Q: The target is a bacterial transcriptional regulator of the XRE family: MSEQKPIVSSIQIKFGRAIQQRRKELNLTQENLAHRTGLDRTYIANIETGKINISLRNIEKLAKGLSISLSDLFKNCALDGEPSQD

The starting design is a 72-residue minibinder: QEEEEEAEEELREEISLARRMGEAASKAAIEVLAEAASSSSATIRRAIRRIRRIFSIFLQLVFNALQQALNQ

Folding the sequences together gives this model.
Amino acid sequence: MSEQKPIVSSIQIKFGRAIQQRRKELNLTQENLAHRTGLDRTYIANIETGKINISLRNIEKLAKGLSISLSDLFKNCALDGEPSQD
Amino acid sequence: QEEEEEAEEELREEISLARRMGEAASKAAIEVLAEAASSSSATIRRAIRRIRRIFSIFLQLVFNALQQALNQ
């Protein structure tokens, strides 16, 4: 009852988890994904752990490198949630 | 001059990116709704919650992009 989700970290973590899950589904390392997207491996790692926010431009690069549409990425992020208490 | 033209082009790209992002979020929300349209009340409530999450994520991404532009 008294447990509450951190508002900011919850959204960033959900987004990063969806990215990581899709990368692993494709059997890609972070380095492989970095090569496919032109992004730094460290940047990808920080996104996946929810440490940083991603720019709009880089989201499109990630979606392309993960062979997934932006709409499907949104649907996946929305599925990756805990039971609602709200 | 040339510096202003580069900034204008970058702004056009950001607007185009935000537009495509909004279209993707809207498409996702419409698909979630369509999947739930003939379902039980519980399934419809889950779909509404999921749609709220989709738009929350979209807005967060846009606001973060705007804040980064302001903060340099």
């Amino acid at each position: 009852m008294s447990e509450q989700k951190p508002i900011v970290s919850s959204i960033q973590i959900k987004f990063g988890r969806a990215i990581q899950q899709r990368r692993k589904e494709l059997n890609l390392t972070q380095e492989n994904l970095a090569h496919r997207t032109g992004l730094d491996r460290t940047y990808i790692a920080n996104i996946e752990t929810g440490k940083i926010n991603i720019s709009l431009r880089n989201i499109e690069k990630l979606a392309k490198g993960l062979s997934i549409s932006l709409s499907d990425l949104f649907k996946n992020c929305a599925l990756d949630g805990e039971p609602s208490q709200d | 001059q040339e510096e202003e033209e580069e900034a204008e082009e970058e702004l056009r790209e950001e607007i185009s990116l935000a537009r495509r992002m909004g279209e993707a979020a809207s498409k996702a929300a419409i698909e979630v709704l369509a999947e739930a349209a003939s379902s039980s009340s519980a399934t419809i409530r889950r779909a509404i919650r999921r749609i709220r999450r989709i738009f929350s994520i979209f807005l967060q991404l846009v606001f973060n992009a705007l804040q980064q532009a302001l903060n340099q």

Where do they meet?

A: The binder's two helices cover a largely helical site, where target residues I11, L56, I59, L70, F74 and A78 form a nonpolar surface, with charged R57, E60 and K75 alongside. All structures and outcomes here are computed, not measured, and real binding may differ.

Q: Binder A28, in helix 1, rests against target S71 and K75. How does A28S affect recognition of the target?

A: Predicted recognition suffers, so the starting design remains the current lead. Serine keeps both contacts and hydrogen-bonds to the backbone of target S71. That bond may not repay the cost of stripping water from a hydroxyl.

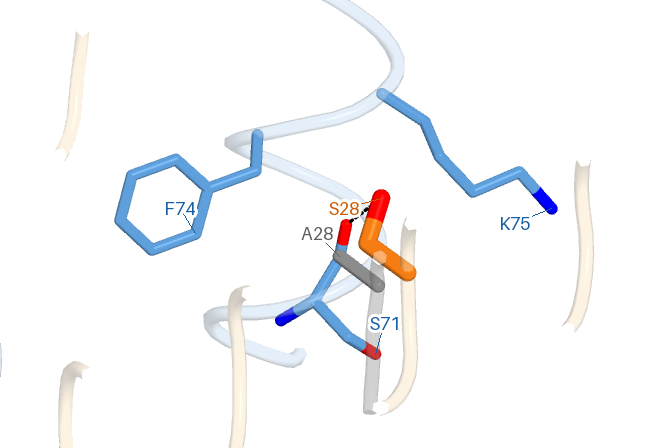
A28S beside target S71, F74 and K75, with the old side chain gray, the new one orange and target residues blue. Only one of the repeated predictions is pictured each time, with dashes for its possible hydrogen bonds; the description keeps to bonds found in a majority of the models.

Q: Binder E35, in helix 1, forms a salt bridge with target K75. Would E35G help or hurt?

A: Neither, in the prediction, and the swap is not kept. Glycine loses the bridge, which suggests this pairing is dispensable.

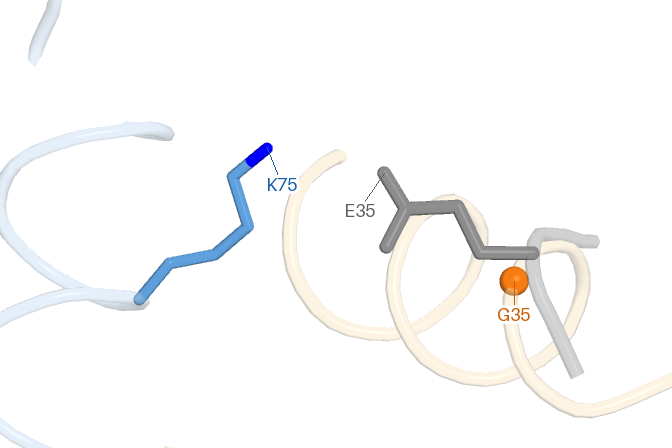
E35G beside target K75.

Q: Binder S40 sits in a loop, with no stable target contact. Could S40G give a tighter hold?

A: No, the modelled hold stays similar, and serine stays. Glycine doesn't engage the target either.

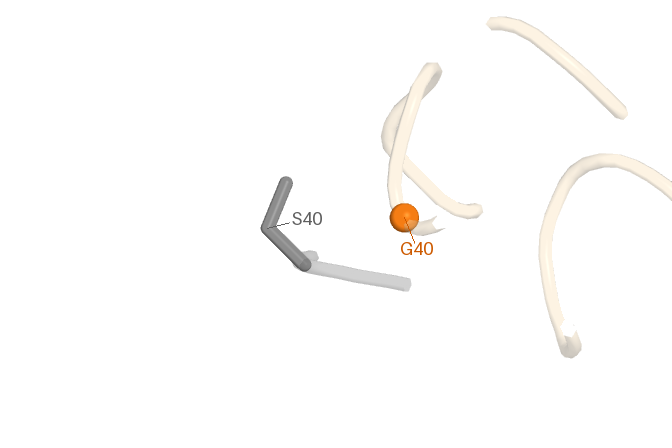
S40G, with the old binder laid onto the new pose and no target residue close enough to draw.

Q: Binder Q68, in helix 2, grazes target N53 and S55. True or false: Q68N weakens binding.

A: False; predicted binding barely shifts, and the current lead stands. The shorter amide loses those faint contacts, so they probably contribute little.

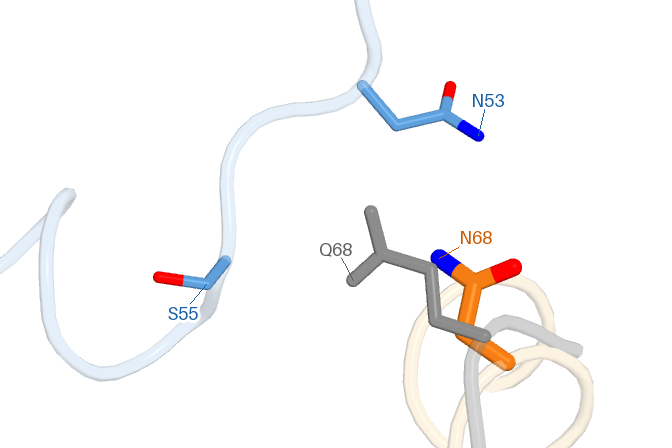
Q68N beside target N53 and S55.

Q: In binder helix 1, E14 pairs with target R57, A18 brushes target L56, and K27 meets target S71. Binder E31 bridges to target K75, near the like charge of target D72. Is binding worse or better with E14R, A18Y, K27E and E31Q together?

A: Worse, the prediction says. Binder R14 loses the salt bridge, Y18 leans on target L56, E27 still meets target S71, and Q31 hydrogen-bonds to target K75. Giving up two charge pairs is a plausible cause, but this design isolates no single swap.

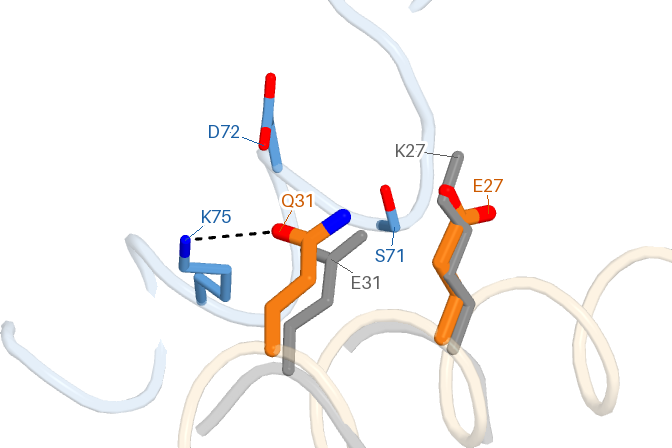
E31Q and K27E beside target S71, D72 and K75.

Q: Binder A25, in helix 1, lies against target F74. True or false: the A25R design binds less tightly than the current lead.

A: True, it is predicted to bind far less tightly. No reliable pose emerges, so its contacts are unknown. A long, charged side chain probably cannot fit where a methyl meets the aromatic ring.

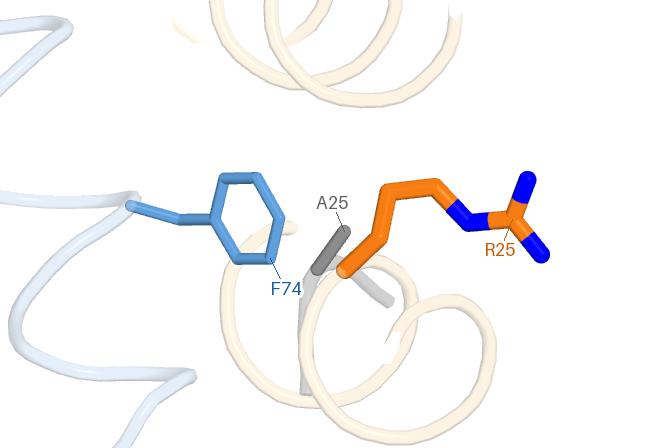
A25R beside target F74.

Q: Binder E10, in helix 1, makes no lasting target contact. What does E10Y do to recognition?

A: Computed recognition looks essentially the same, so the swap is dropped. Tyrosine reaches target R57, while binder L17 loses touch with target E60, perhaps offsetting any gain.

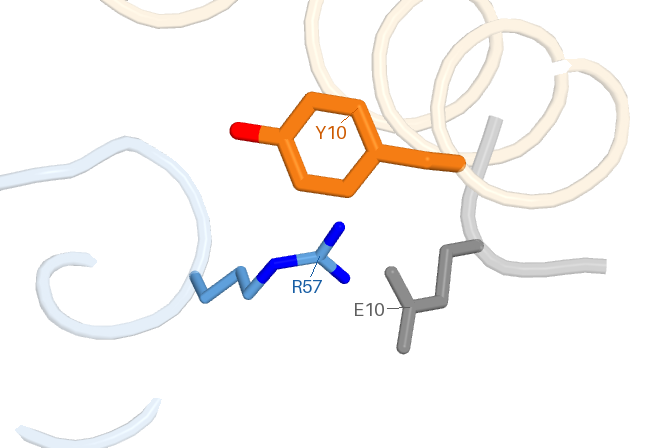
E10Y beside target R57.

Q: Binder R20, in helix 1, bridges to target E60. The binder's loop residue S39 and helix 2 residues I44 and I51 have no stable target contact. Would combining R20K, S39K, I44L and I51A help or hurt?

A: It is predicted to help, and this design becomes the current lead. Binder K20 keeps the bridge and also touches target L70, while the other three stay off the target. Binder E31 now nestles against target K75, though binder K27 and E35 lose their contacts with target S71 and K75. Lysine may fit better, or the helices may settle differently; the credit cannot be divided.

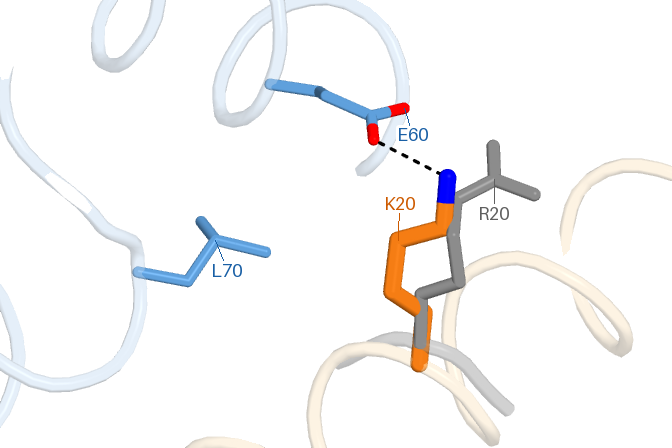
R20K beside target E60 and L70.

Q: Binder A24, in helix 1, sits among target L70, S71 and F74. Could A24V tighten the hold?

A: No, a looser hold is expected. Valine keeps those neighbours, but binder E31, F58 and L61 lose their packing against target K75, F74 and I59, respectively. The extra bulk may wedge the surfaces apart.

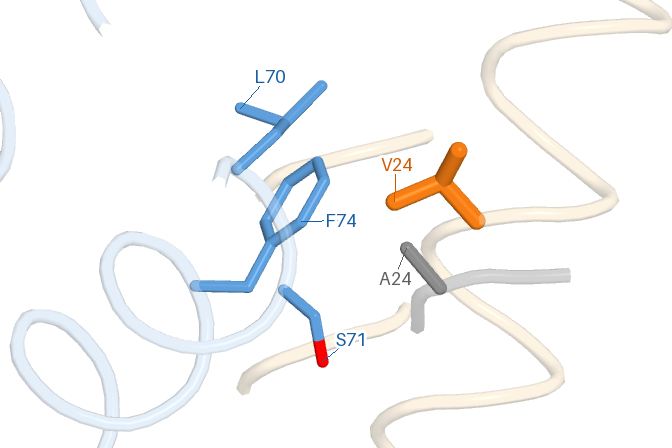
A24V beside target L70, S71 and F74.

Q: Binder E13 and E31 bridge to target R57 and K75, binder A18 skims target L56, and binder Q60, in helix 2, touches target I11. True or false: E13K, A18P, E31D and Q60E together make a weaker binder.

A: True, as modelled. Binder K13 loses its bridge, D31 and E60 keep their positions' contacts, and P18 presses on target L56. A bridge from binder R53 to target D80 also goes. The charge reversal and a proline within a helix are both plausible culprits.

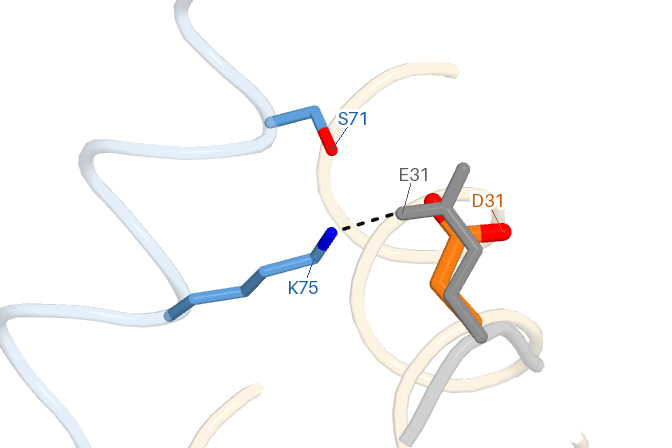
E31D beside target S71 and K75.

Q: Binder I54, in helix 2, rests on target F74 and A78. Does binding get worse or better with I54Q?

A: Far worse, by prediction, and the binder cannot be placed with confidence. A polar amide is probably a poor substitute for hydrocarbon against this nonpolar patch.

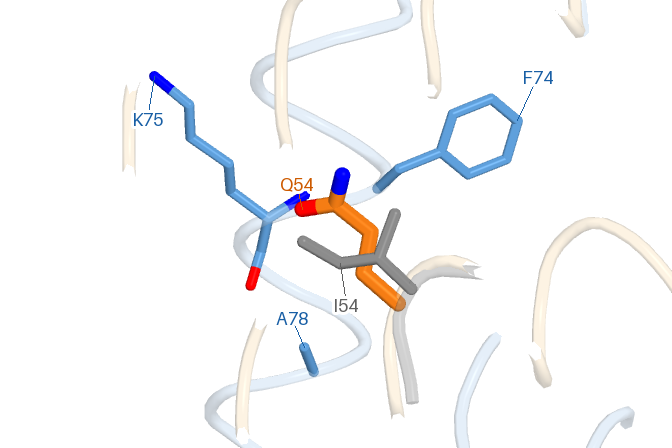
I54Q beside target F74, K75 and A78.

Q: In the current lead, binder E14 hydrogen-bonds to the backbone of target L56, and K20 meets target E60 and L70. In helix 2, binder R53 touches target A78 and bridges to target D80, near target K14, while I54 covers target F74 and A78. True or false: a design with E14Q, K20H, R53Q and I54Y binds less tightly.

A: True, far less tightly in the prediction. Binder Q14 and H20 only graze the target, and Q53 loses the bridge. Binder Y54 touches target F74, K75 and A78, while binder R50 loses its hold on the latter two. Lost polar contacts and crowding by tyrosine could both contribute.

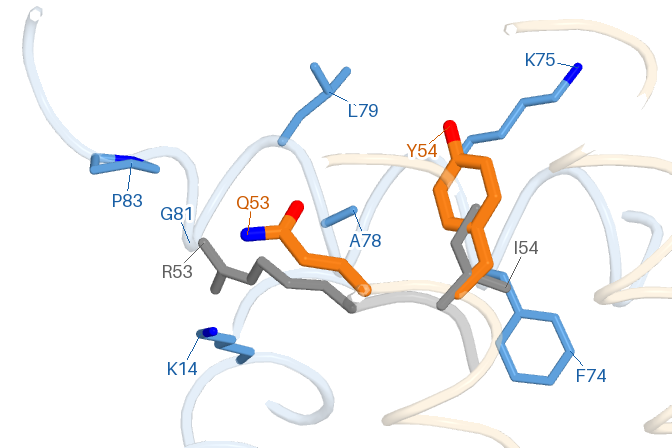
R53Q and I54Y with nearby target residues, including K14, F74, K75 and A78.

Q: Binder L17, in helix 1, lies against target L56 and R57. What is the effect of L17I on recognition?

A: Predicted recognition improves, making this the current lead. Isoleucine keeps both neighbours and reaches target E60, and binder E14 gains a hydrogen bond to the backbone of target R57. Branching closer to the backbone may suit this surface better, at the same size.

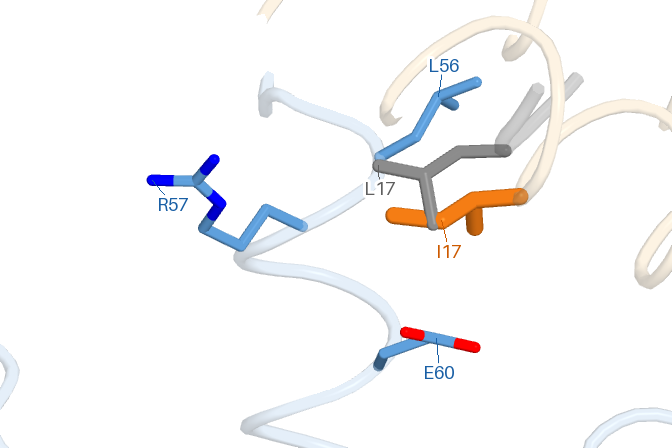
L17I beside target L56, R57 and E60.

Q: Binder E14 now touches target L56 and hydrogen-bonds to the backbone of target L56 and R57. Would E14K help or hurt?

A: It is expected to hurt badly. Lysine makes no stable target contact, and binder I17 and V62 lose touch with target E60 and L56, respectively. A carboxylate can accept hydrogen bonds from backbone NH groups; lysine cannot, and target R57 may also repel it.

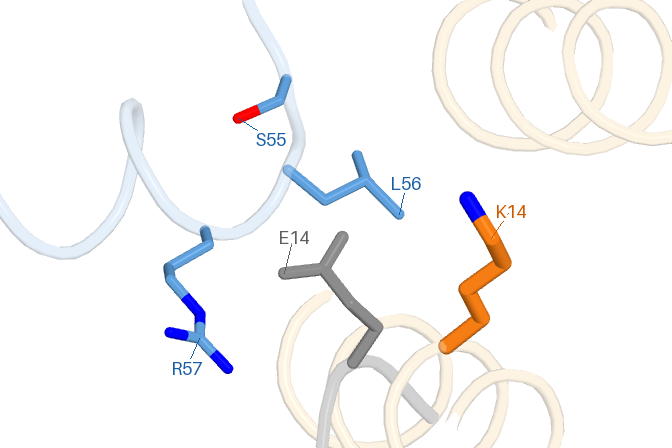
E14K beside target S55, L56 and R57.

Q: Binder A24 meets target L70, S71 and F74, and A28 meets target S71 and K75. Binder L66, in helix 2, and the terminal Q72 have no lasting target contact. Could A24M, A28V, L66I and Q72R give a tighter hold?

A: No, the computed hold is much looser. Binder V28 keeps its neighbours, but M24 and I54 both lose target F74, and binder E31 loses target K75. The other two swaps stay off the target. Overfilling the alanine positions seems likely, as with A24V, though no swap is isolated here.

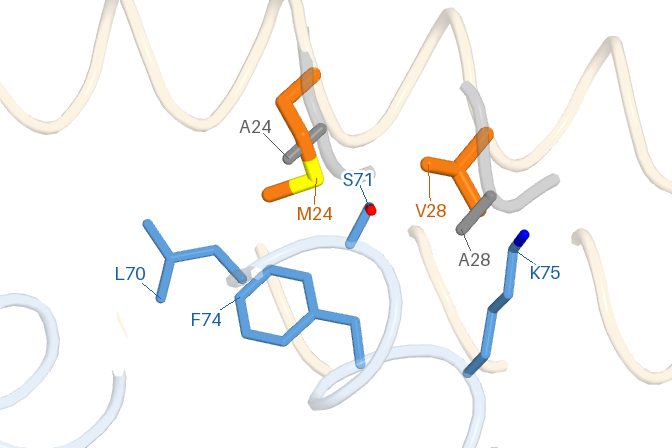
A24M and A28V beside target L70, S71, F74 and K75.

Q: Binder K27 only just reaches target S71. True or false: K27H weakens binding.

A: False; modelled binding hardly moves, and lysine stays. Histidine makes the same glancing contact, so this position probably matters little. Binder R53 gains packing against target D80 without evident benefit.

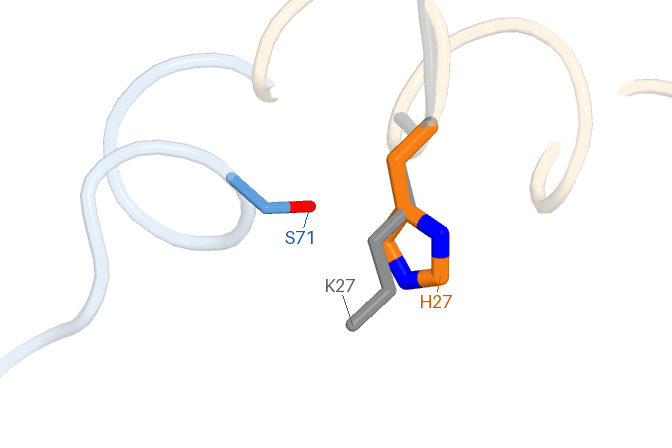
K27H beside target S71.

Q: Binder G22, in helix 1, has no stable target contact. Is binding worse or better with G22R?

A: Better, according to the prediction, and this becomes the current lead. Arginine doesn't engage the target either, though the backbone of binder A28 gains a hydrogen bond to target S71. Direct contacts don't explain the gain; replacing flexible glycine may steady the helix.

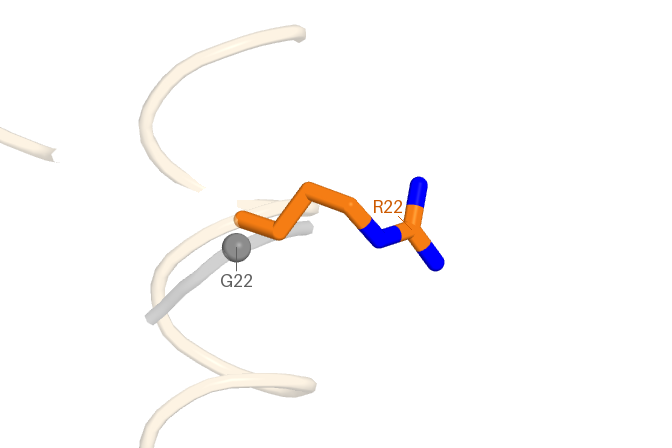
G22R, with no target residue close enough to draw.

Q: Which design is best overall?

A: That one, carrying L17I, R20K, G22R, S39K, I44L and I51A: QEEEEEAEEELREEISIARKMREAASKAAIEVLAEAASKSSATLRRAIRRARRIFSIFLQLVFNALQQALNQ

It is predicted to bind far better than the start, with a confidently modelled interface.

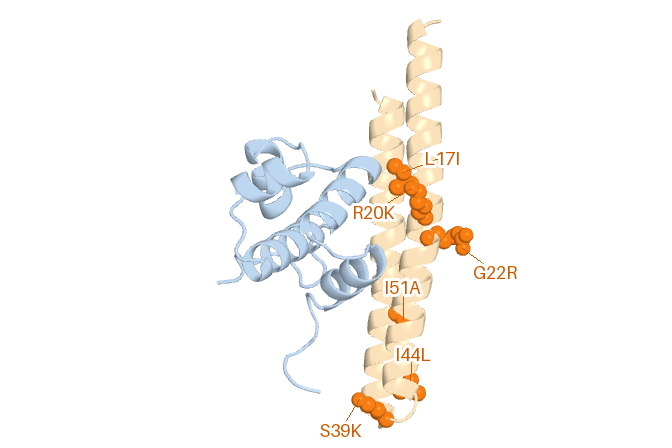
The final complex, with the target pale blue, the binder pale orange and side chains that differ from the start as orange spheres.

Q: What does this target want from a binder?

A: The predictions favor a close nonpolar fit around target F74, with small alanines at binder positions 24, 25 and 28 and isoleucine at 54. Binder M21, I57, F58 and L61 complete that surface, though no swap tests them.

Around target L56, R57 and E60, they favor binder glutamate at 14 for backbone hydrogen bonds and isoleucine at 17 for shape. Binder E13, K20 and E31 pair with target R57, E60 and K75, although these positions change only in combined swaps. Away from the target, arginine is favored over glycine at binder position 22.

The predictions argue against bulk at binder positions 24 and 25, polar replacements at 28 and 54, and positive charge at 14.